The starting design is a 121-residue nanobody directed at a DUF1902 domain-containing protein from Gammaproteobacteria. All structures and binding effects described here are computed, not measured.

Target sequence: MKKTFNLDHPKIKVPRVVDSVKHEIRKFLKKERKKPLPSDTKYWGFDCRCGQSEEAAAVVELPLLMETIDDLVANNVMTIYVEITAKAVKVEDSPR

Starting nanobody, numbered sequentially along the chain: EVQLVESGGGTVQPGGSLRLSCEVSGTTGDIERMGWDRQAPGKQRELVATINSGGSTNYADSVKGRFAISRDKDKNTVYLEMNNLKPEDTAVYYCDVLTVNEERLKETYSWGQGTQVTVSS

Here is the predicted structure of the unmutated complex.
Amino acid sequence: MKKTFNLDHPKIKVPRVVDSVKHEIRKFLKKERKKPLPSDTKYWGFDCRCGQSEEAAAVVELPLLMETIDDLVANNVMTIYVEITAKAVKVEDSPR
Amino acid sequence: EVQLVESGGGTVQPGGSLRLSCEVSGTTGDIERMGWDRQAPGKQRELVATINSGGSTNYADSVKGRFAISRDKDKNTVYLEMNNLKPEDTAVYYCDVLTVNEERLKETYSWGQGTQVTVSS
Repeated sequence: MKKTFNLDHPKIKVPRVVDSVKHEIRKFLKKERKKPLPSDTKYWGFDCRCGQSEEAAAVVELPLLMETIDDLVANNVMTIYVEITAKAVKVEDSPR
Repeated sequence: EVQLVESGGGTVQPGGSLRLSCEVSGTTGDIERMGWDRQAPGKQRELVATINSGGSTNYADSVKGRFAISRDKDKNTVYLEMNNLKPEDTAVYYCDVLTVNEERLKETYSWGQGTQVTVSS
């Protein structure tokens, strides 16, 4: 996923738009996890970037993505870029 | 705390069969993927088989057509049916599980202590 979300909606309040953004992210991750694995791959992992624009986006750990979105909203950022890239986690790269 | 208990290992002759089981308990999220790795002494770990929550499977080329992974839909238990076993299949077999907490977007990977499979004439 490489997507810019506009939180400024003429009829929908910002918290509800943010909930829709978060739902779209969860749906995307669920879909990606179901995709067939390449050979020697244990599972799909994810690299994330998030910020007010593609140029300003920073690397963020997946468990911190939703908090990062909330922090941007709390700082009155009305456009949020989210980048989520699936990566194959191989046997040699897994925690064991 | 997640607990994985492997069983079903043992010693068999070449061409023999074994069925491994792994029961998973103590999970705090949804099980997305279960699987089996193996490691022989002095060798690197090798992926054997995986099964995801939708039933999609993945196998190492070295075991395709001989091994079958499955899970019990009523339990958090994964199985590995091993047929036509070869001396090269001798290893410690480890069960593993990936759990996902969708609310927190947290992926947790856990593994068992292993069960020995020995294929010898």

The binder's CDR3 lies against the target's helices around R26, L29 and L62, and along its strand at K42 and Y43. CDR1 and CDR2 meet target R33, K34 and the following loop, while framework residues reach K42, V91, P95 and R96. Each mutant is made from the current lead, initially this design, and compared with it. Substitutions are always in the binder.

What follows from L105→W with Y109→M in CDR3? L105 nestles among target L29, L62, L65 and M66, while Y109 hydrogen-bonds to target K42 and lies against Y43 and P95. The mutant is predicted to bind more weakly. Tryptophan additionally reaches target K22 and I25, but methionine loses the hydrogen bond and P95. Either crowding at 105 or those losses could be responsible.

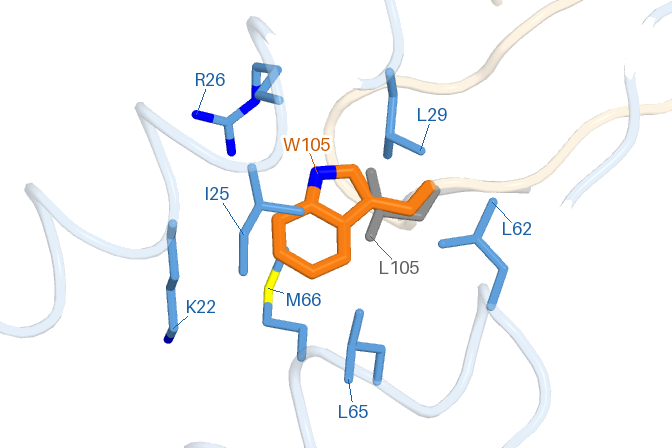
L105→W beside target L29, L62, L65 and M66, with the old side chain gray, the new one orange and target residues blue. Only one of the repeated predictions is pictured each time, with dashes for its possible hydrogen bonds; only those that persist from model to model count as bonds in the text.

How do E32→W, T50→E, E107→W and Y109→G fare together? E32 and E107 form salt bridges with target K34 and R33, respectively, T50 grazes L37 and K42, and Y109 rests on K42, Y43 and P95. The calculation strongly disfavors the mutant and finds no reliable binding arrangement. Removing two salt bridges and an aromatic ring at once may be too much.

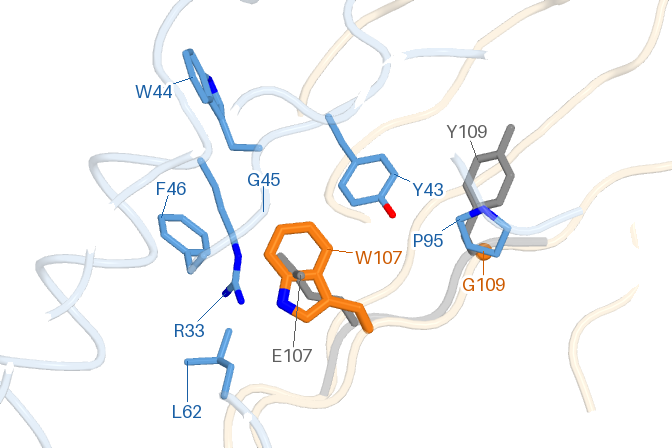
E107→W and Y109→G near target R33, Y43, F46 and P95.

What about L105→F with Y109→G, replacing the leucine in the target's hydrophobic patch and the tyrosine over its K42 and Y43? This mutant ranks far lower, and its placement on the target is uncertain. Glycine removes the whole side chain and loosens the backbone, a plausible cause, though phenylalanine may contribute.

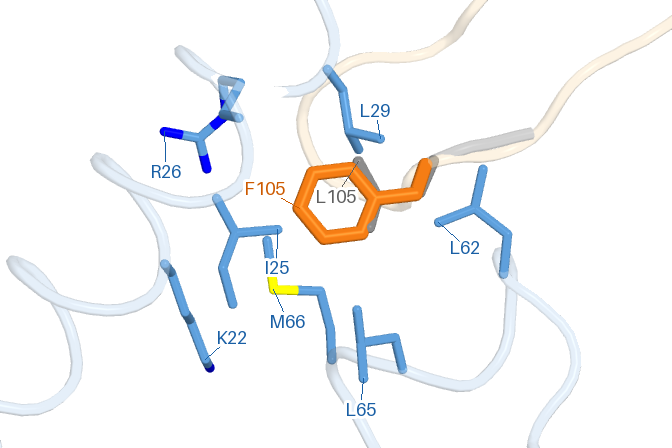
L105→F beside target L29, L62, L65 and M66.

Does S53→D in CDR2 matter, given that the serine hydrogen-bonds to target K34? Predicted binding is essentially unchanged, and the starting design remains the lead. Aspartate only brushes the lysine, while binder N52 gains a hydrogen bond to its backbone, perhaps an even trade.

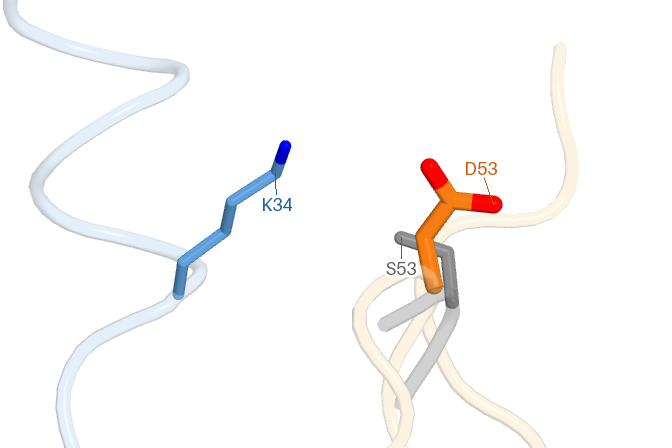
S53→D beside target K34.

What does L98→K do where the CDR3 leucine leans on target Y43? It ranks about level with the lead and is not kept. Lysine retains Y43 and hydrogen-bonds to the backbone of target W44, but repulsion from nearby target R33 may cancel that gain.

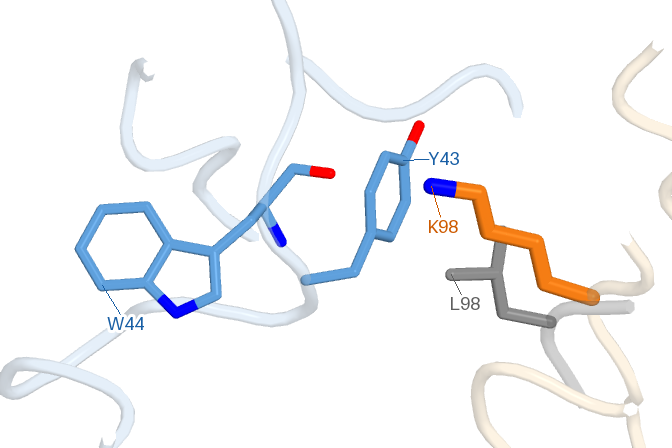
L98→K beside target Y43 and W44.

What happens with Y109→M alone, at the tyrosine touching target K42, Y43 and P95? The calculation shows no clear preference, so tyrosine stays. Methionine still covers K42 and Y43, which apparently suffices without the hydrogen bond. This points to L105→W as the likelier liability in the first mutant.

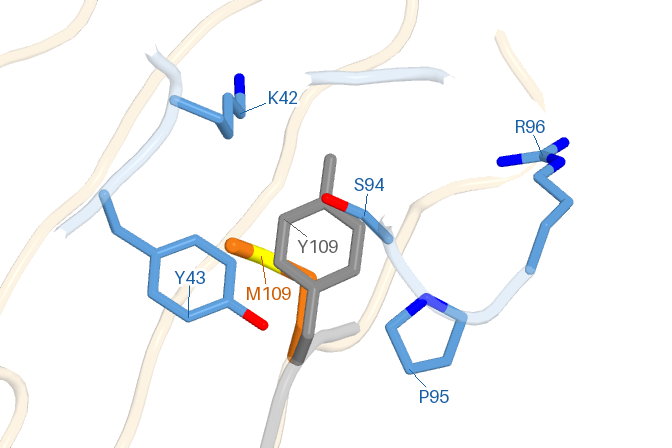
Y109→M near target K42, Y43 and P95.

How does CDR1 respond to E32→D with R33→V? Binder E32 touches target R33 and pairs with K34, while binder R33 lies against target L37 and Y43. The mutant is predicted to bind more tightly and becomes the current lead. Aspartate keeps the contact with target R33 but loses the salt bridge, and valine keeps Y43. Removing a positive charge facing this basic surface may help, though the two substitutions are not separated.

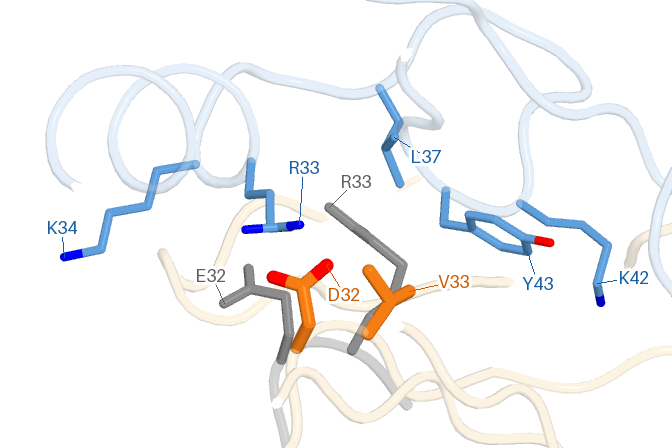
E32→D and R33→V near target R33, K34, L37 and Y43.

What comes of G54→V, at a CDR2 glycine that scarcely reaches target K34? The calculation favors it, and it is carried forward. Valine now rests against the lysine, probably covering the nonpolar part of its long side chain. Binder V33 and T50 also gain contact with target L37, and binder L47 with T41, suggesting a snugger fit along that loop.

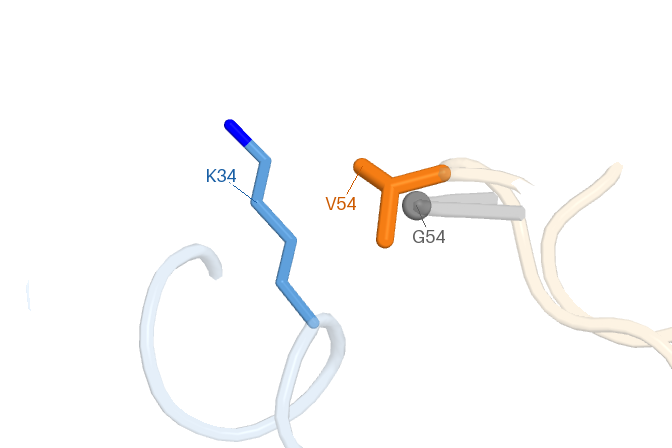
G54→V beside target K34.

What is the effect of T50→D, now that this CDR2 threonine touches target L37? Predicted binding hardly moves, and threonine stays. Aspartate forms a salt bridge with target K42, but binder Y109 loses its hydrogen bond there. Binder D37 and D96 already pair with that lysine, so a third acid may add little.

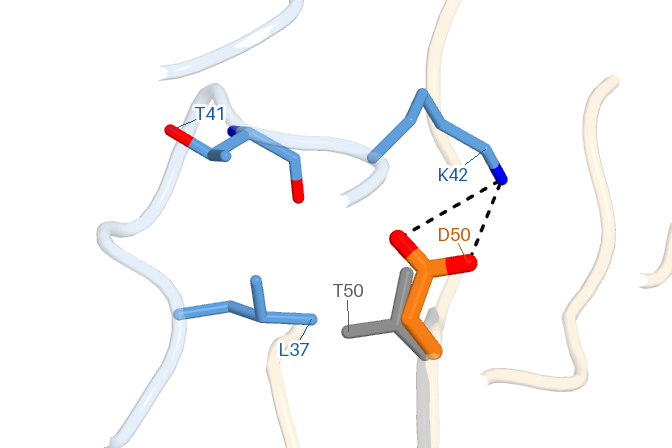
T50→D near target L37, T41 and K42.

Where does S53→D with E103→W rank? S53 now just skims target K34, and E103 in CDR3 hydrogen-bonds to target R26 through its backbone. The pair ranks alongside the current lead and is not adopted. Aspartate forms a salt bridge with K34, and tryptophan lies against R26 while preserving the backbone bond. These added contacts do not explain the lack of a gain.

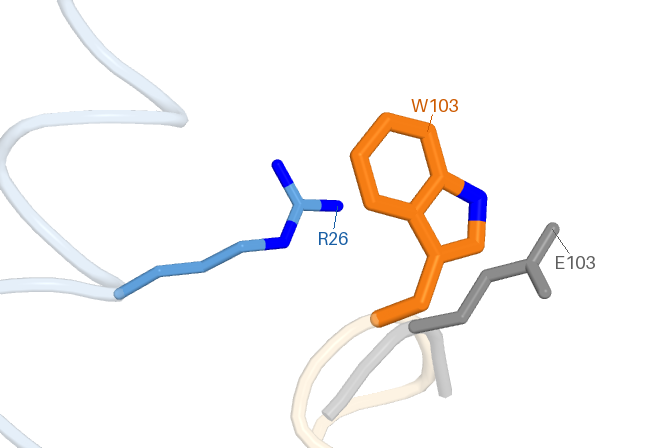
E103→W beside target R26.

What if E103→W comes with G29→L, D30→P and E107→Q? G29 and D30 in CDR1 make no lasting target contact, E103 has its backbone bond to target R26, and E107 touches target F46 and forms a salt bridge with R33. This mutant is predicted to bind better, and all four substitutions enter the lead. Tryptophan again covers R26. Glutamine keeps F46 and hydrogen-bonds to R33 and the W44 backbone, while binder E102 takes up a salt bridge with R33. Unlike glutamate, glutamine can donate a hydrogen bond, which may suit the target's strand. The new CDR1 residues stay off the target but could shape their loop, so no single substitution earns the credit.

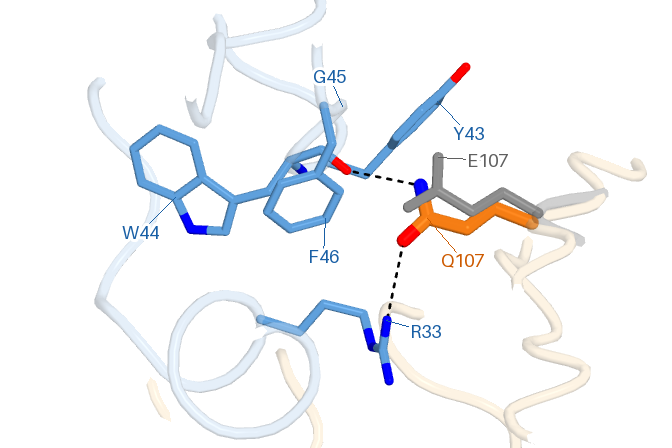
E107→Q near target R33, W44 and F46.

How do P30→I, V33→R, W103→E and Q107→E compare? P30 is away from the target, V33 touches its L37 and Y43, W103 covers its R26, and Q107 bonds to its R33 and W44. The mutant is predicted to bind much more weakly. Isoleucine makes no contact, and arginine adds a bond to the target K42 backbone. E107 regains its salt bridge, but E102 loses its own, and the W44 bond and the cover over R26 disappear. Three substitutions restore starting residues, suggesting that their replacements matter as a group, although losing the proline may count too.

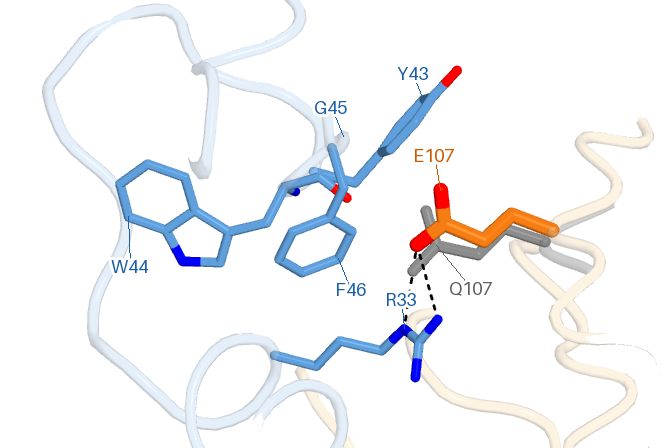
Q107→E near target R33, W44 and F46.

What happens when CDR3 takes L98→M, L105→H, K106→Y and Y109→H? L98 touches target Y43, L105 occupies the hydrophobic patch, K106 grazes target P63, and Y109 spans K42, Y43 and P95. The mutant ranks far below the current lead. Methionine keeps Y43 and the new tyrosine settles against P63, but H105 trades L65 for R26, and H109 retains only Y43. Binder W103 also loses its backbone bond to R26. A polar histidine among nonpolar side chains is one plausible cost.

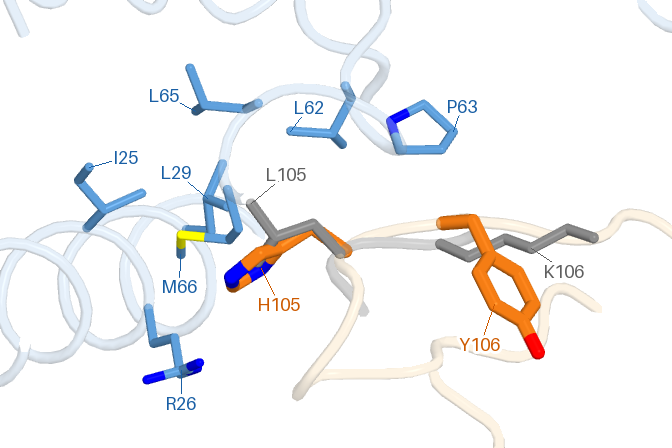
L105→H and K106→Y near target L29, L62, P63, L65 and M66.

And L105→I with Y109→H, again replacing the leucine in the patch and the tyrosine across target K42, Y43 and P95? Binding is predicted to be about the same, so the lead stands. Isoleucine preserves all of leucine's partners, as befits a similar size and chemistry, while histidine again touches only Y43. The previous mutant's large drop therefore probably involves its other substitutions.

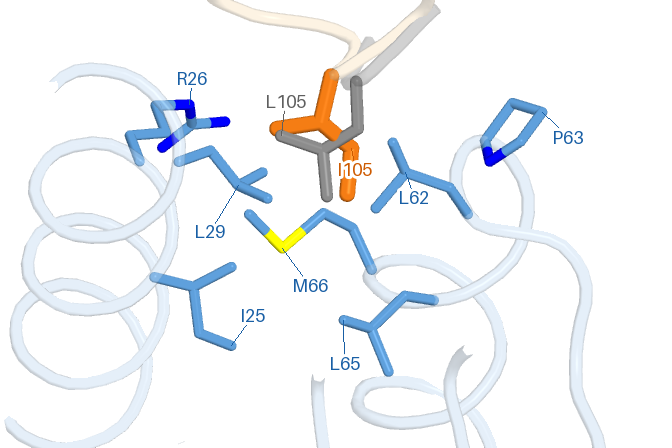
L105→I beside target L29, L62, L65 and M66.

What results from N52→S, S56→T, R104→K and L105→Y? N52 hydrogen-bonds to the target K34 backbone, S56 and R104 lightly touch target P36 and P63, respectively, and L105 sits in the patch. The calculation disfavors this combination. Both new CDR2 residues lose touch with the target, lysine remains peripheral, and binder E102 loses its salt bridge. Tyrosine keeps the patch and extends to target K22, I25 and R26, bonding to the K22 backbone. That wider reach may not offset the lost contacts, or the ring may itself fit poorly.

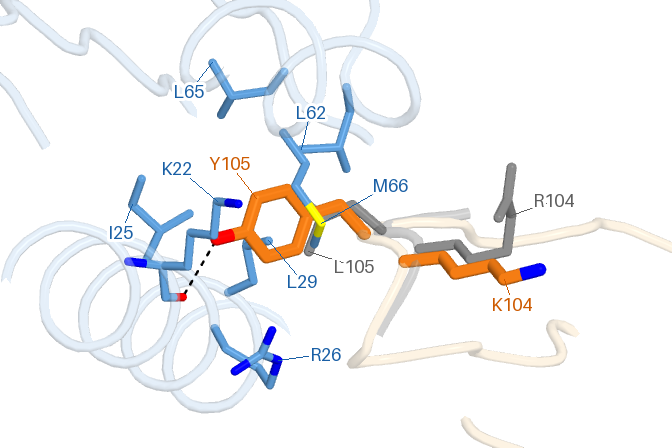
L105→Y and R104→K, shown with target K22, R26, L29, L62 and M66.

How does Q107→R with Y109→L fare? Q107 engages target R33, W44 and F46, and Y109 meets K42, Y43 and P95. The pair is predicted to bind worse. Arginine keeps only the W44 backbone bond, and leucine gives up Y43 and the hydrogen bond to K42. A positive charge near target R33 may be unwelcome, and losing Y43 could add to the cost.

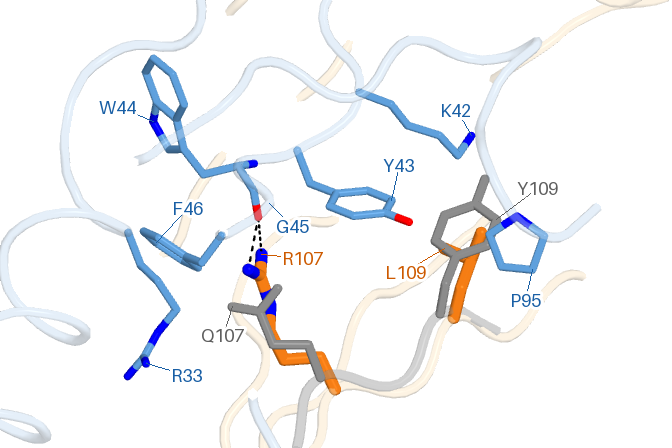
Q107→R and Y109→L near target R33, K42, Y43, W44 and F46.

What do D32→Y and L98→W do, where the aspartate touches target R33 and the leucine target Y43? The mutant ranks lower than the current lead. Both rings keep those partners, with tyrosine adding a bond to the target W44 backbone and tryptophan reaching P95. However, binder V33 and N58 lose target L37, and Y109 loses its bond to K42, so the bulk may displace neighboring contacts.

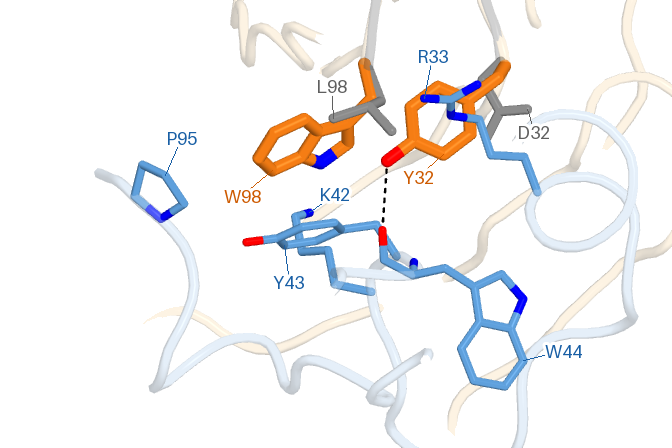
D32→Y and L98→W near target R33, Y43, W44 and P95.

What about N52→G, V54→L, E102→Q and Y109→F? N52 and V54 both engage target K34, E102 has a backbone bond to target R26 and a salt bridge with R33, and Y109 hydrogen-bonds to K42. Weaker binding is predicted. Leucine still touches K34, glutamine keeps the backbone bond, and phenylalanine still covers K42, Y43 and P95. The N52 bond, the salt bridge and the K42 bond all vanish. Since other mutants tolerate losing either of the last two, the cost may be cumulative or lie in CDR2.

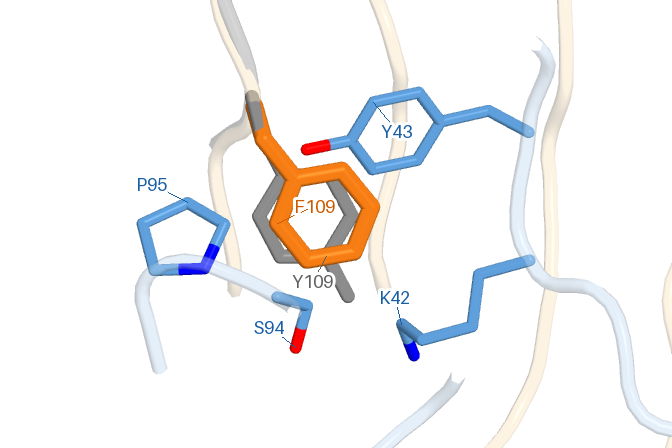
Y109→F near target K42, Y43 and P95.

The best design overall carries G29→L, D30→P, E32→D, R33→V, G54→V, E103→W and E107→Q. It is predicted to bind far better than the start, with a confidently modelled interface.

Final sequence: EVQLVESGGGTVQPGGSLRLSCEVSGTTLPIDVMGWDRQAPGKQRELVATINSVGSTNYADSVKGRFAISRDKDKNTVYLEMNNLKPEDTAVYYCDVLTVNEWRLKQTYSWGQGTQVTVSS

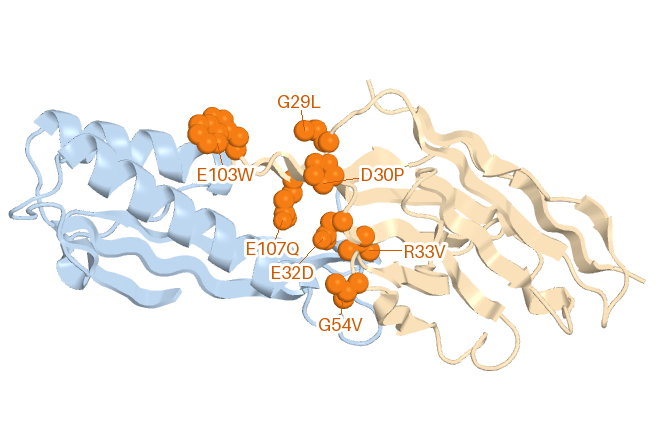
The final complex, with the target pale blue, the binder pale orange and side chains that differ from the start as orange spheres.

Against this target, the predictions favor a medium aliphatic side chain, leucine or isoleucine, at binder position 105 for the patch of target L29, L62, L65 and M66. They favor valine at 54 against target K34, the only gain traced to a single substitution. Binder D32 with V33 is favored as a pair, facing target R33, L37 and Y43. Tryptophan at 103 over target R26 and glutamine at 107 beside R33 and W44 are favored as part of a group with binder L29 and P30. Binder N52 and E102 supply polar links to target K34 and R33, while D37 and D96, never varied, pair with K42. Position 109 appears to need a side chain that reaches target Y43, as tyrosine, methionine and histidine do.

The predictions argue against an aromatic ring at 105, glycine at 109, arginine at 107, and bulky rings at both 32 and 98, although each is seen only in combination. Extra acids at 50 or 53 bring no computed gain despite the target's many basic residues. What the calculation favors is a close fit that preserves neighboring contacts, more than added charge or size.